# Designing a nanobody against a DUF3224 domain-containing protein

The target, a DUF3224 domain-containing protein: MSENPRLPAACLLLALAVAGGVSPGARAAEPPSSPPPAREAPMTQHAQGLFDVKLSPLDLHDKAGGDARRGRMALDKTFHGDLDATGSGEMLTAAGDAQGSAGYVAIERVTGTLHGRSGSFALQHSGTLTRGTPELSITVVPDSGTGALAGISGRMTITISDGKHHYDFRYTLPQP

The starting nanobody, numbered sequentially like the target: EVQLVESGGGLVQAGGSLRLSCVASGITSGSNYMAWYRQPPGNERDWVATIGPFFTSYADSVKGRFTVSRDNAKNTLYLQMNSLEPEDTATYYCWDNDNKIWGQGTLVTVSS

Backbone model:
Amino acid sequence: MSENPRLPAACLLLALAVAGGVSPGARAAEPPSSPPPAREAPMTQHAQGLFDVKLSPLDLHDKAGGDARRGRMALDKTFHGDLDATGSGEMLTAAGDAQGSAGYVAIERVTGTLHGRSGSFALQHSGTLTRGTPELSITVVPDSGTGALAGISGRMTITISDGKHHYDFRYTLPQP
Amino acid sequence: EVQLVESGGGLVQAGGSLRLSCVASGITSGSNYMAWYRQPPGNERDWVATIGPFFTSYADSVKGRFTVSRDNAKNTLYLQMNSLEPEDTATYYCWDNDNKIWGQGTLVTVSS
Repeated sequence: MSENPRLPAACLLLALAVAGGVSPGARAAEPPSSPPPAREAPMTQHAQGLFDVKLSPLDLHDKAGGDARRGRMALDKTFHGDLDATGSGEMLTAAGDAQGSAGYVAIERVTGTLHGRSGSFALQHSGTLTRGTPELSITVVPDSGTGALAGISGRMTITISDGKHHYDFRYTLPQP
Repeated sequence: EVQLVESGGGLVQAGGSLRLSCVASGITSGSNYMAWYRQPPGNERDWVATIGPFFTSYADSVKGRFTVSRDNAKNTLYLQMNSLEPEDTATYYCWDNDNKIWGQGTLVTVSS
């Protein structure tokens, strides 16, 4: 009767003859420490406004003719409103075979002010179009905040209304 | 075989309007990112506008005067050009960024 050795053979608590793995602290009748004081969760804040965007085609790194359904673009934004900033980055696209089906990813750095706080942060995009139905995720790159925006986390949604691009940025910052 | 054919160019006086069309044929799947470019006489092509599923963008020189739109059911890209200026004189091309195809161009001449 053989056991599959894929699992680690040494669980610290499976110590027939292993003397060193179990510390006296695990056997000591020390009471569990009190939980740390509860910290209030950071409140989600909303920033809204309009943005302008420029999408300028760039050459792909590879030039294989059999993959003509991919694209690369420079992405430059100007945010107005609660986020008063510029964005700079790049976008990669791929088209599907069905009409109205595609995907994109992008990375951009946003620099300026957010509700009066100066700094920068990066956004990452993942967007899909499935026969005309859009799904879009835009989130802050972890630990990308700088200056007064250090520790920022959040997500952005965008809509087009009356020919204008609107953003709704829901974010948190560590306590002041 | 995929082709893009622009139309709607012509001679117009400054302050006037034109609407350009770009019809795609031979494409079995839709185009998601399309653009307008223009080439003034004796110059290189300049980007004018891009339209995609999530974004629409314009060059600063045309923002507020030009509007790009499309009808995906007809595989047609449009450029509405208002308040035309002599500096808008150019051959206008559509570009399908997904299929990497240029149109043949349509000439717009804006007289002062």

All structures and outcomes here were computed, not measured in experiments.

## 1. Asn32→Trp/Ser57→Trp

In the binder's CDR1, Asn32 hydrogen-bonded to the backbone of target Ser101 and touched Ala102. In CDR2, Ser57 lay against target Val53 and Lys54 and bonded to the Leu55 backbone.

Predicted binding was reduced, and the starting design remained the running best. No reliable pose emerged. Tryptophan may have been too bulky for one or both of these small polar sites.

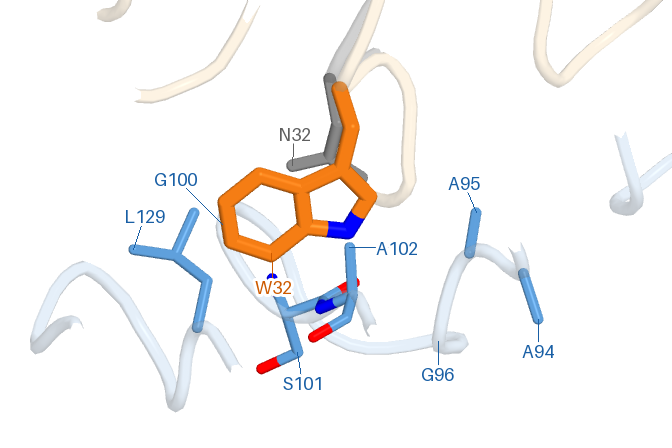
Asn32→Trp overlaid on the earlier pose near target Ser101 and Ala102, with the old side chain gray, the new one orange and target residues blue. Each close-up shows one of several predicted models, with close polar atoms joined by dashes; the description keeps to bonds found in a majority of the models.

## 2. Pro53→Leu/Phe54→Asn

These CDR2 neighbors both met the target: Pro53 at Leu129, and Phe54 at Tyr104, Gly127, Thr128, Pro134 and Leu136.

The pair reduced predicted binding and was dropped. The complex could not be modelled confidently. Asparagine probably covered this surface poorly compared with a ring, though losing proline's rigidity could also have mattered.

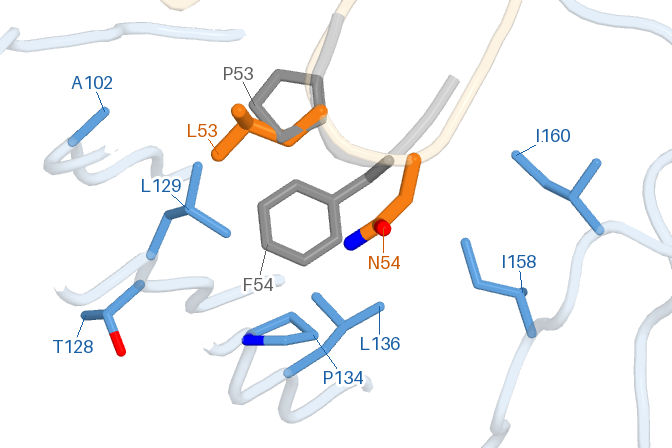
Pro53→Leu/Phe54→Asn overlaid on the earlier pose, near target Leu129, Pro134 and Leu136.

## 3. Asp98→Tyr

Asp98, in the binder's CDR3, rested against only Ala95 of the target.

Predicted binding improved, making this mutant the running best. Tyr98 kept that contact, reached target Ala68, Arg69, Arg70 and Gly71, and hydrogen-bonded to Thr93. A broad ring with a polar tip apparently covered surface that the short aspartate could not reach. CDR1 also adjusted: Ser31 took over the bond to the target's Ser101 backbone from Asn32, while Ser29 let go of target Asp97.

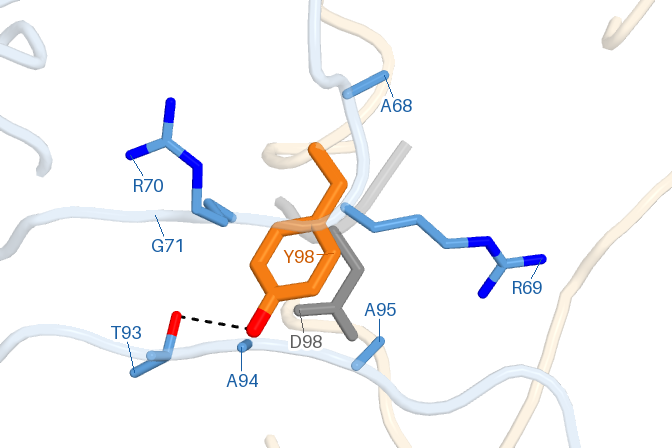
Asp98→Tyr beside target Ala68 to Gly71, Thr93 and Ala95.

## 4. Thr28→Ser/Thr56→Ile

Thr28 in CDR1 only grazed target Gln99. Thr56 in CDR2 used its backbone to hydrogen-bond to target His165.

With predicted binding improved, both replacements joined the running best. Ile56 retained the backbone bond, and Ser28 settled against Gln99, which gained hydrogen bonds from the binder's Gly30 backbone and framework Asn75. The smaller serine may have let CDR1 fit more closely, but neither replacement was tested alone.

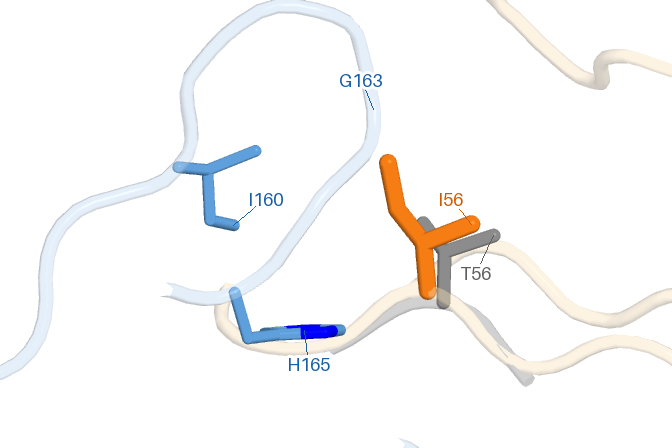
Thr56→Ile near target Ile160, Gly163 and His165.

## 5. Phe55→Leu/Tyr58→Gln

Phe55 in CDR2 sat against a hydrophobic patch formed by target Phe51, Val53, Met91 and Tyr104. Nearby Tyr58 brushed target Val53 and Gly163.

Predicted binding fell sharply, so neither replacement was kept. There was no dependable pose to inspect. Leucine may have underfilled the patch, although Tyr58 could also have been supporting the loop.

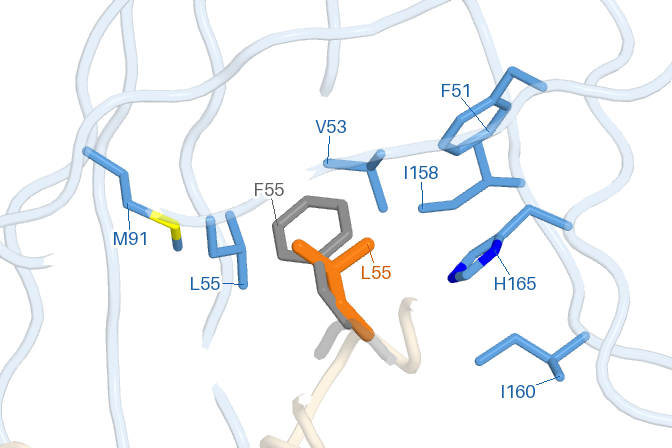
Phe55→Leu among target Phe51, Val53, Leu55 and Met91.

## 6. Tyr33→Leu/Tyr98→Gln

Tyr33 in CDR1 contacted target Leu55, Met73, Met91 and Thr93. Tyr98 covered target Ala68 to Gly71 and Ala95, and bonded to Thr93.

The running best stood, as predicted binding was greatly reduced. The mutant's placement was uncertain. Removing both rings probably sacrificed much close packing, but their shares of the loss could not be separated.

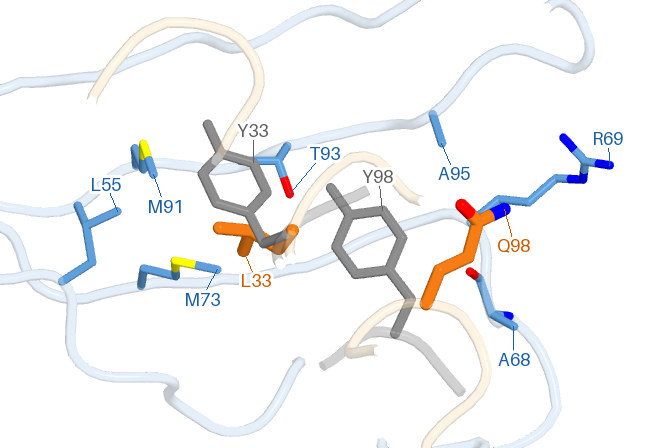
Tyr33→Leu/Tyr98→Gln overlaid on the earlier pose, near target Arg69, Met73, Met91 and Thr93.

## 7. Ser28→Ile/Tyr98→Leu

The binder's Ser28 lay against target Gln99, while Tyr98 spanned the surface from Arg69 to Thr93 and Ala95.

A large reduction in predicted binding ruled this mutant out. It yielded no trustworthy pose. Leucine, like glutamine, lacks tyrosine's flat face, and it cannot supply the side-chain bond to Thr93. Branched isoleucine may also have crowded the Gln99 loop.

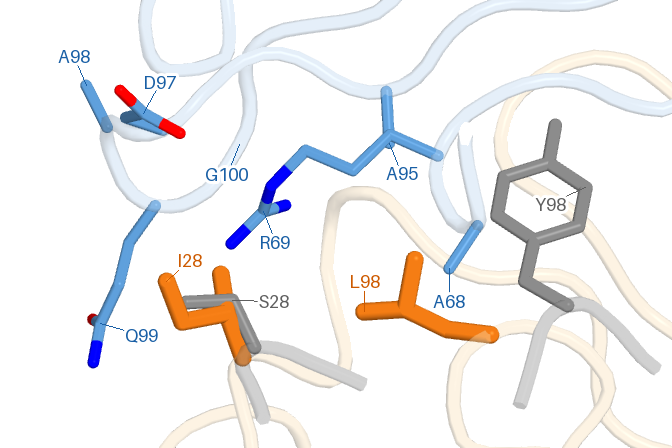
Ser28→Ile/Tyr98→Leu near target Arg69, Ala95 and Gln99.

## 8. Ser57→Arg/Asn99→Ser

In the running best, Ser57 touched target Val53 and hydrogen-bonded to its backbone. The binder's Asn99, in CDR3, skimmed target Ala68.

Predicted binding was much reduced, and the pair was discarded. No convincing complex formed in the model. Arginine seemed the likelier cause, since it put a long, positive side chain where serine had fitted close to the target strand, near Lys54.

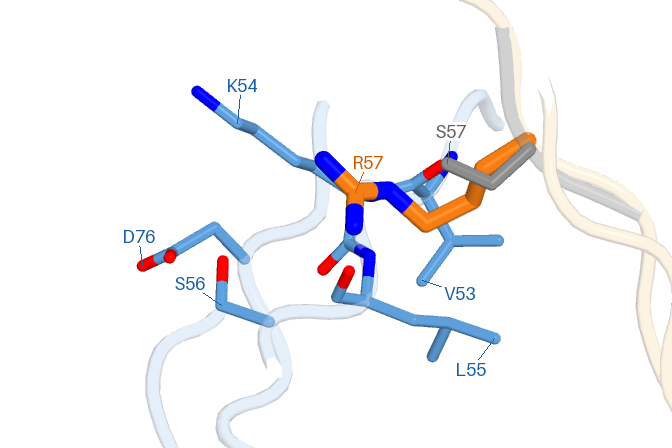
Ser57→Arg overlaid on the earlier pose, beside target Val53, Lys54 and Leu55.

## 9. Tyr33→Phe

This replacement removed just the hydroxyl from the binder ring that contacted target Leu55, Met73, Met91 and Thr93.

Predicted binding dropped steeply, and Tyr33 stayed. The pose became unreliable. The contacts did not explain this, since Tyr33 had shown no hydrogen bond to the target. Its hydroxyl may have contributed to the fit or helped organize the binder's loops.

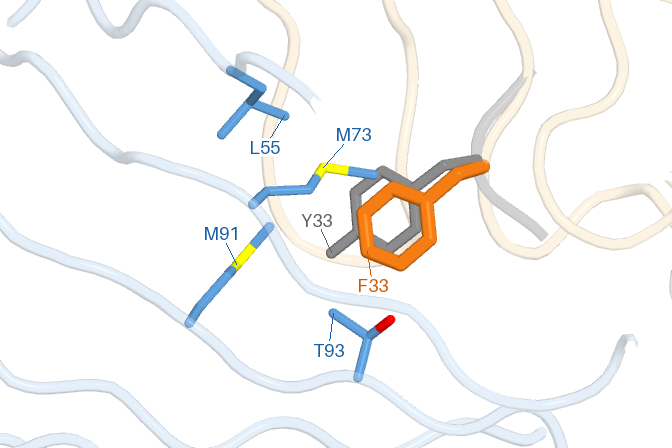
Tyr33→Phe overlaid on the earlier pose, among target Leu55, Met73, Met91 and Thr93.

## 10. Phe54→Lys

The binder's Phe54 now lay across two target strands, at Ala102 to Tyr104 and Gly127 to Leu129.

Lysine greatly reduced predicted binding and was not retained. The nanobody could not be placed with confidence. The target's glycines probably left a shallow platform suited to a flat ring, where a flexible, charged side chain would be costly to bury.

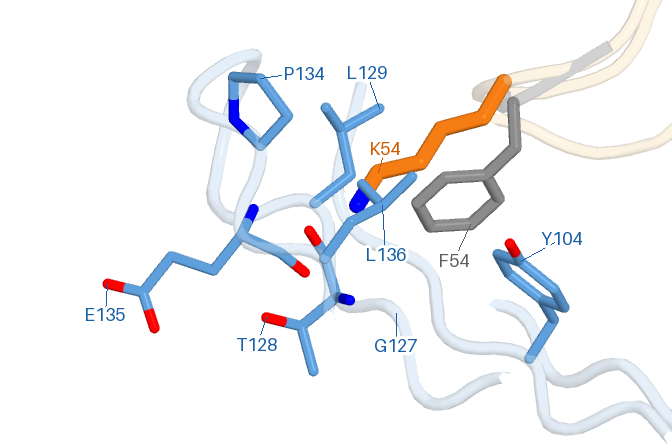
Phe54→Lys overlaid on the earlier pose, near target Tyr104, Gly127, Thr128 and Leu129.

## 11. Gly30→Asn/Ser57→Pro

Gly30 in CDR1 hydrogen-bonded through its backbone to target Gln99, and Ser57 bonded to the backbone of target Val53.

Predicted binding was strongly reduced, leaving the running best in place. Asn30 bonded to the target's Gly96 backbone instead, while binder Ser28 lost Gln99 and Ser31 lost its bonds to Ala98 and Gly100. Pro57 touched target Val53 and Leu55 but had no hydrogen to donate. The lost bonds apparently outweighed the gains, which included extra packing by Phe55.

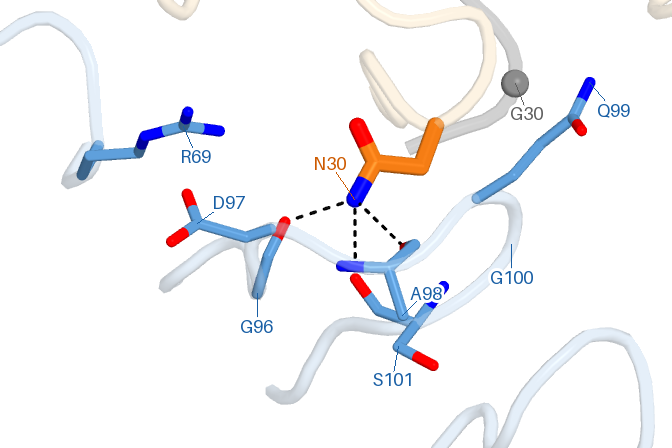
Gly30→Asn beside the target stretch from Gly96 to Ser101.

## 12. Phe54→Leu

Here another hydrophobic residue replaced the binder ring lying over target Ala102 to Tyr104 and Gly127 to Leu129.

The result was a large reduction in predicted binding, so Phe54 remained. Modelling gave no settled pose. Together with the lysine result, this suggested that the site needed a flat aromatic shape as well as hydrophobicity.

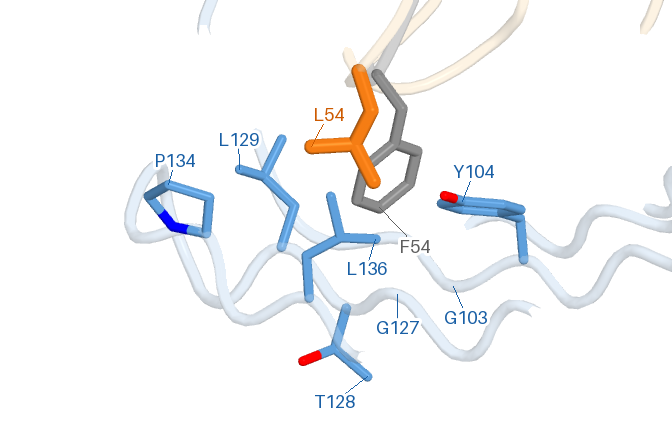
Phe54→Leu near target Gly103, Tyr104, Gly127 and Leu129.

## 13. Asn32→His/Asn97→Glu

By now the binder's Asn32 only brushed target Ala95. Asn97, in CDR3, rested on target Pro57.

The pair improved predicted binding and became part of the running best. His32 lightly touched target Ala68 and Ala95, and Glu97 stayed on Pro57 without forming a salt bridge. Elsewhere, the binder's Ser29 backbone bonded to target Gln99, and Thr50 and Phe55 met target Leu55. The benefit may have been indirect, through better seating of the loops, and could not be assigned to either replacement.

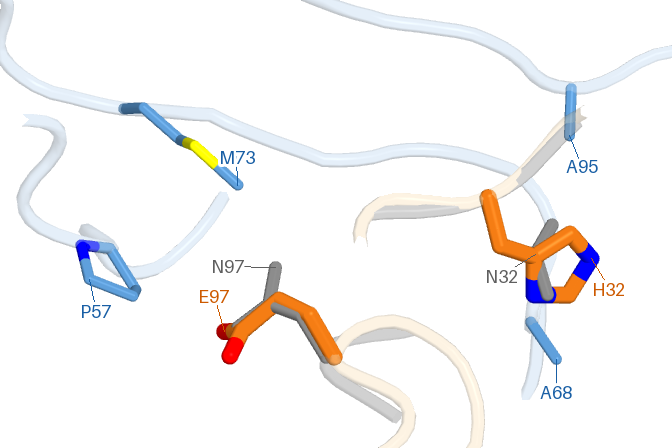
Asn32→His/Asn97→Glu near target Pro57, Ala68, Met73 and Ala95.

## 14. Phe55→Val/Asn99→Val

The binder's Phe55 contacted target Phe51, Val53, Leu55, Met91 and Tyr104, whereas Asn99 just grazed Ala68.

Predicted binding was far weaker, and the mutant was set aside. Val55 reached only Val53 and Leu55, and Val99 made no lasting contact. Despite some new packing elsewhere, binder Ser28 and Ser29 lost their hold on target Asp97 and Gln99. As with leucine, a smaller residue at 55 probably left the hydrophobic patch underfilled.

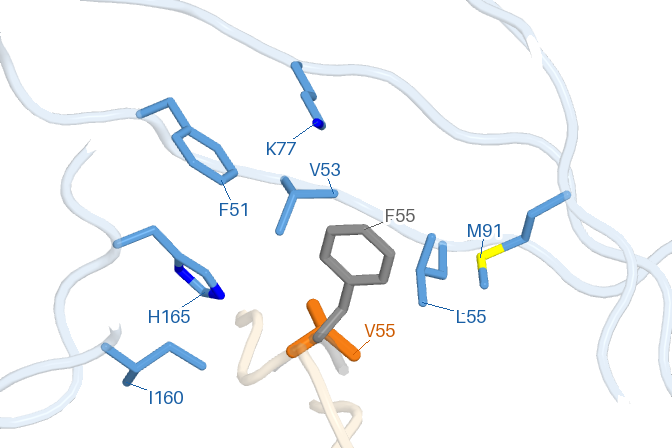
Phe55→Val near target Phe51, Val53, Leu55 and Met91.

## 15. Phe54→Trp/Ile56→Asp

Phe54 covered the target strands around Gly103 and Gly127, and the Ile56 backbone bonded to target His165.

These replacements markedly reduced predicted binding and were not carried forward. Trp54 touched the same residues and Asp56 kept the backbone bond, so the local contacts offered no explanation. However, binder Ser28, Ser29 and Gly30 lost hydrogen bonds to target Asp97 and Gln99. The larger ring may have shifted the binder, or the new charge near target Ile160 may have been unfavorable.

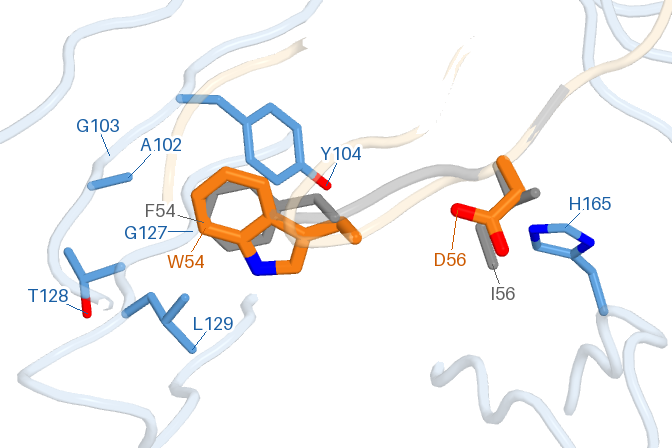
Phe54→Trp/Ile56→Asp near target Tyr104, Gly127, Leu129 and His165.

## The best design

The best overall was mutant 13, carrying Thr28→Ser/Asn32→His/Thr56→Ile/Asn97→Glu/Asp98→Tyr. Its predicted binding was greatly improved over the start, and its interface was modelled with confidence.

Its sequence: EVQLVESGGGLVQAGGSLRLSCVASGISSGSHYMAWYRQPPGNERDWVATIGPFFISYADSVKGRFTVSRDNAKNTLYLQMNSLEPEDTATYYCWDEYNKIWGQGTLVTVSS

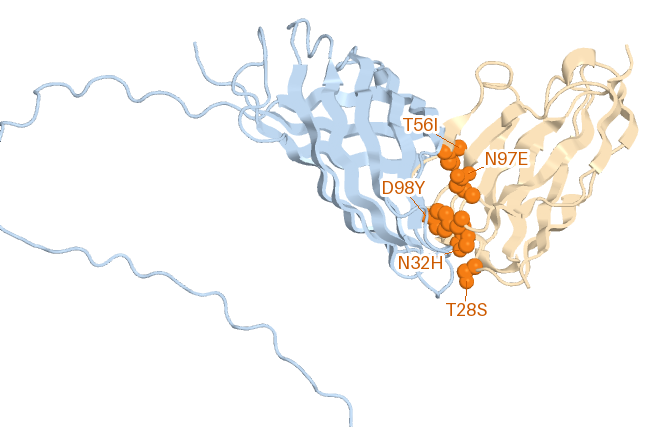
The final complex, with the target pale blue, the binder pale orange and side chains that differ from the start as orange spheres.

## What this target wants

The predictions favor an aromatic core on the binder. Phe54 lies flat over target Gly103 and Gly127, and Phe55 fills the patch around Phe51, Val53 and Met91. Tyr33 meets Leu55, Met73 and Met91, while Tyr98 covers Ala68 to Arg70 and bonds to Thr93. Single replacements support the choices at 33, 54 and 98, whereas the evidence at 55 comes from pairs.

Around that core, they favor small residues that hydrogen-bond closely: binder Ser28, Ser29, Gly30 and Ser31 along the target's Asp97 to Ser101 loop, and Ser57 against the Val53 backbone. Framework Asn72 and Asn75 help hold target Gln99. Ile56, His32 and Glu97 fit well in the models, though each arrived with another replacement.

The predictions argue against trading the core rings for aliphatic or polar side chains, or removing the Tyr33 hydroxyl. Less certainly, they disfavor bulk or proline at 57, aspartate at 56, and changes that loosen CDR1 from the target's Gln99 loop.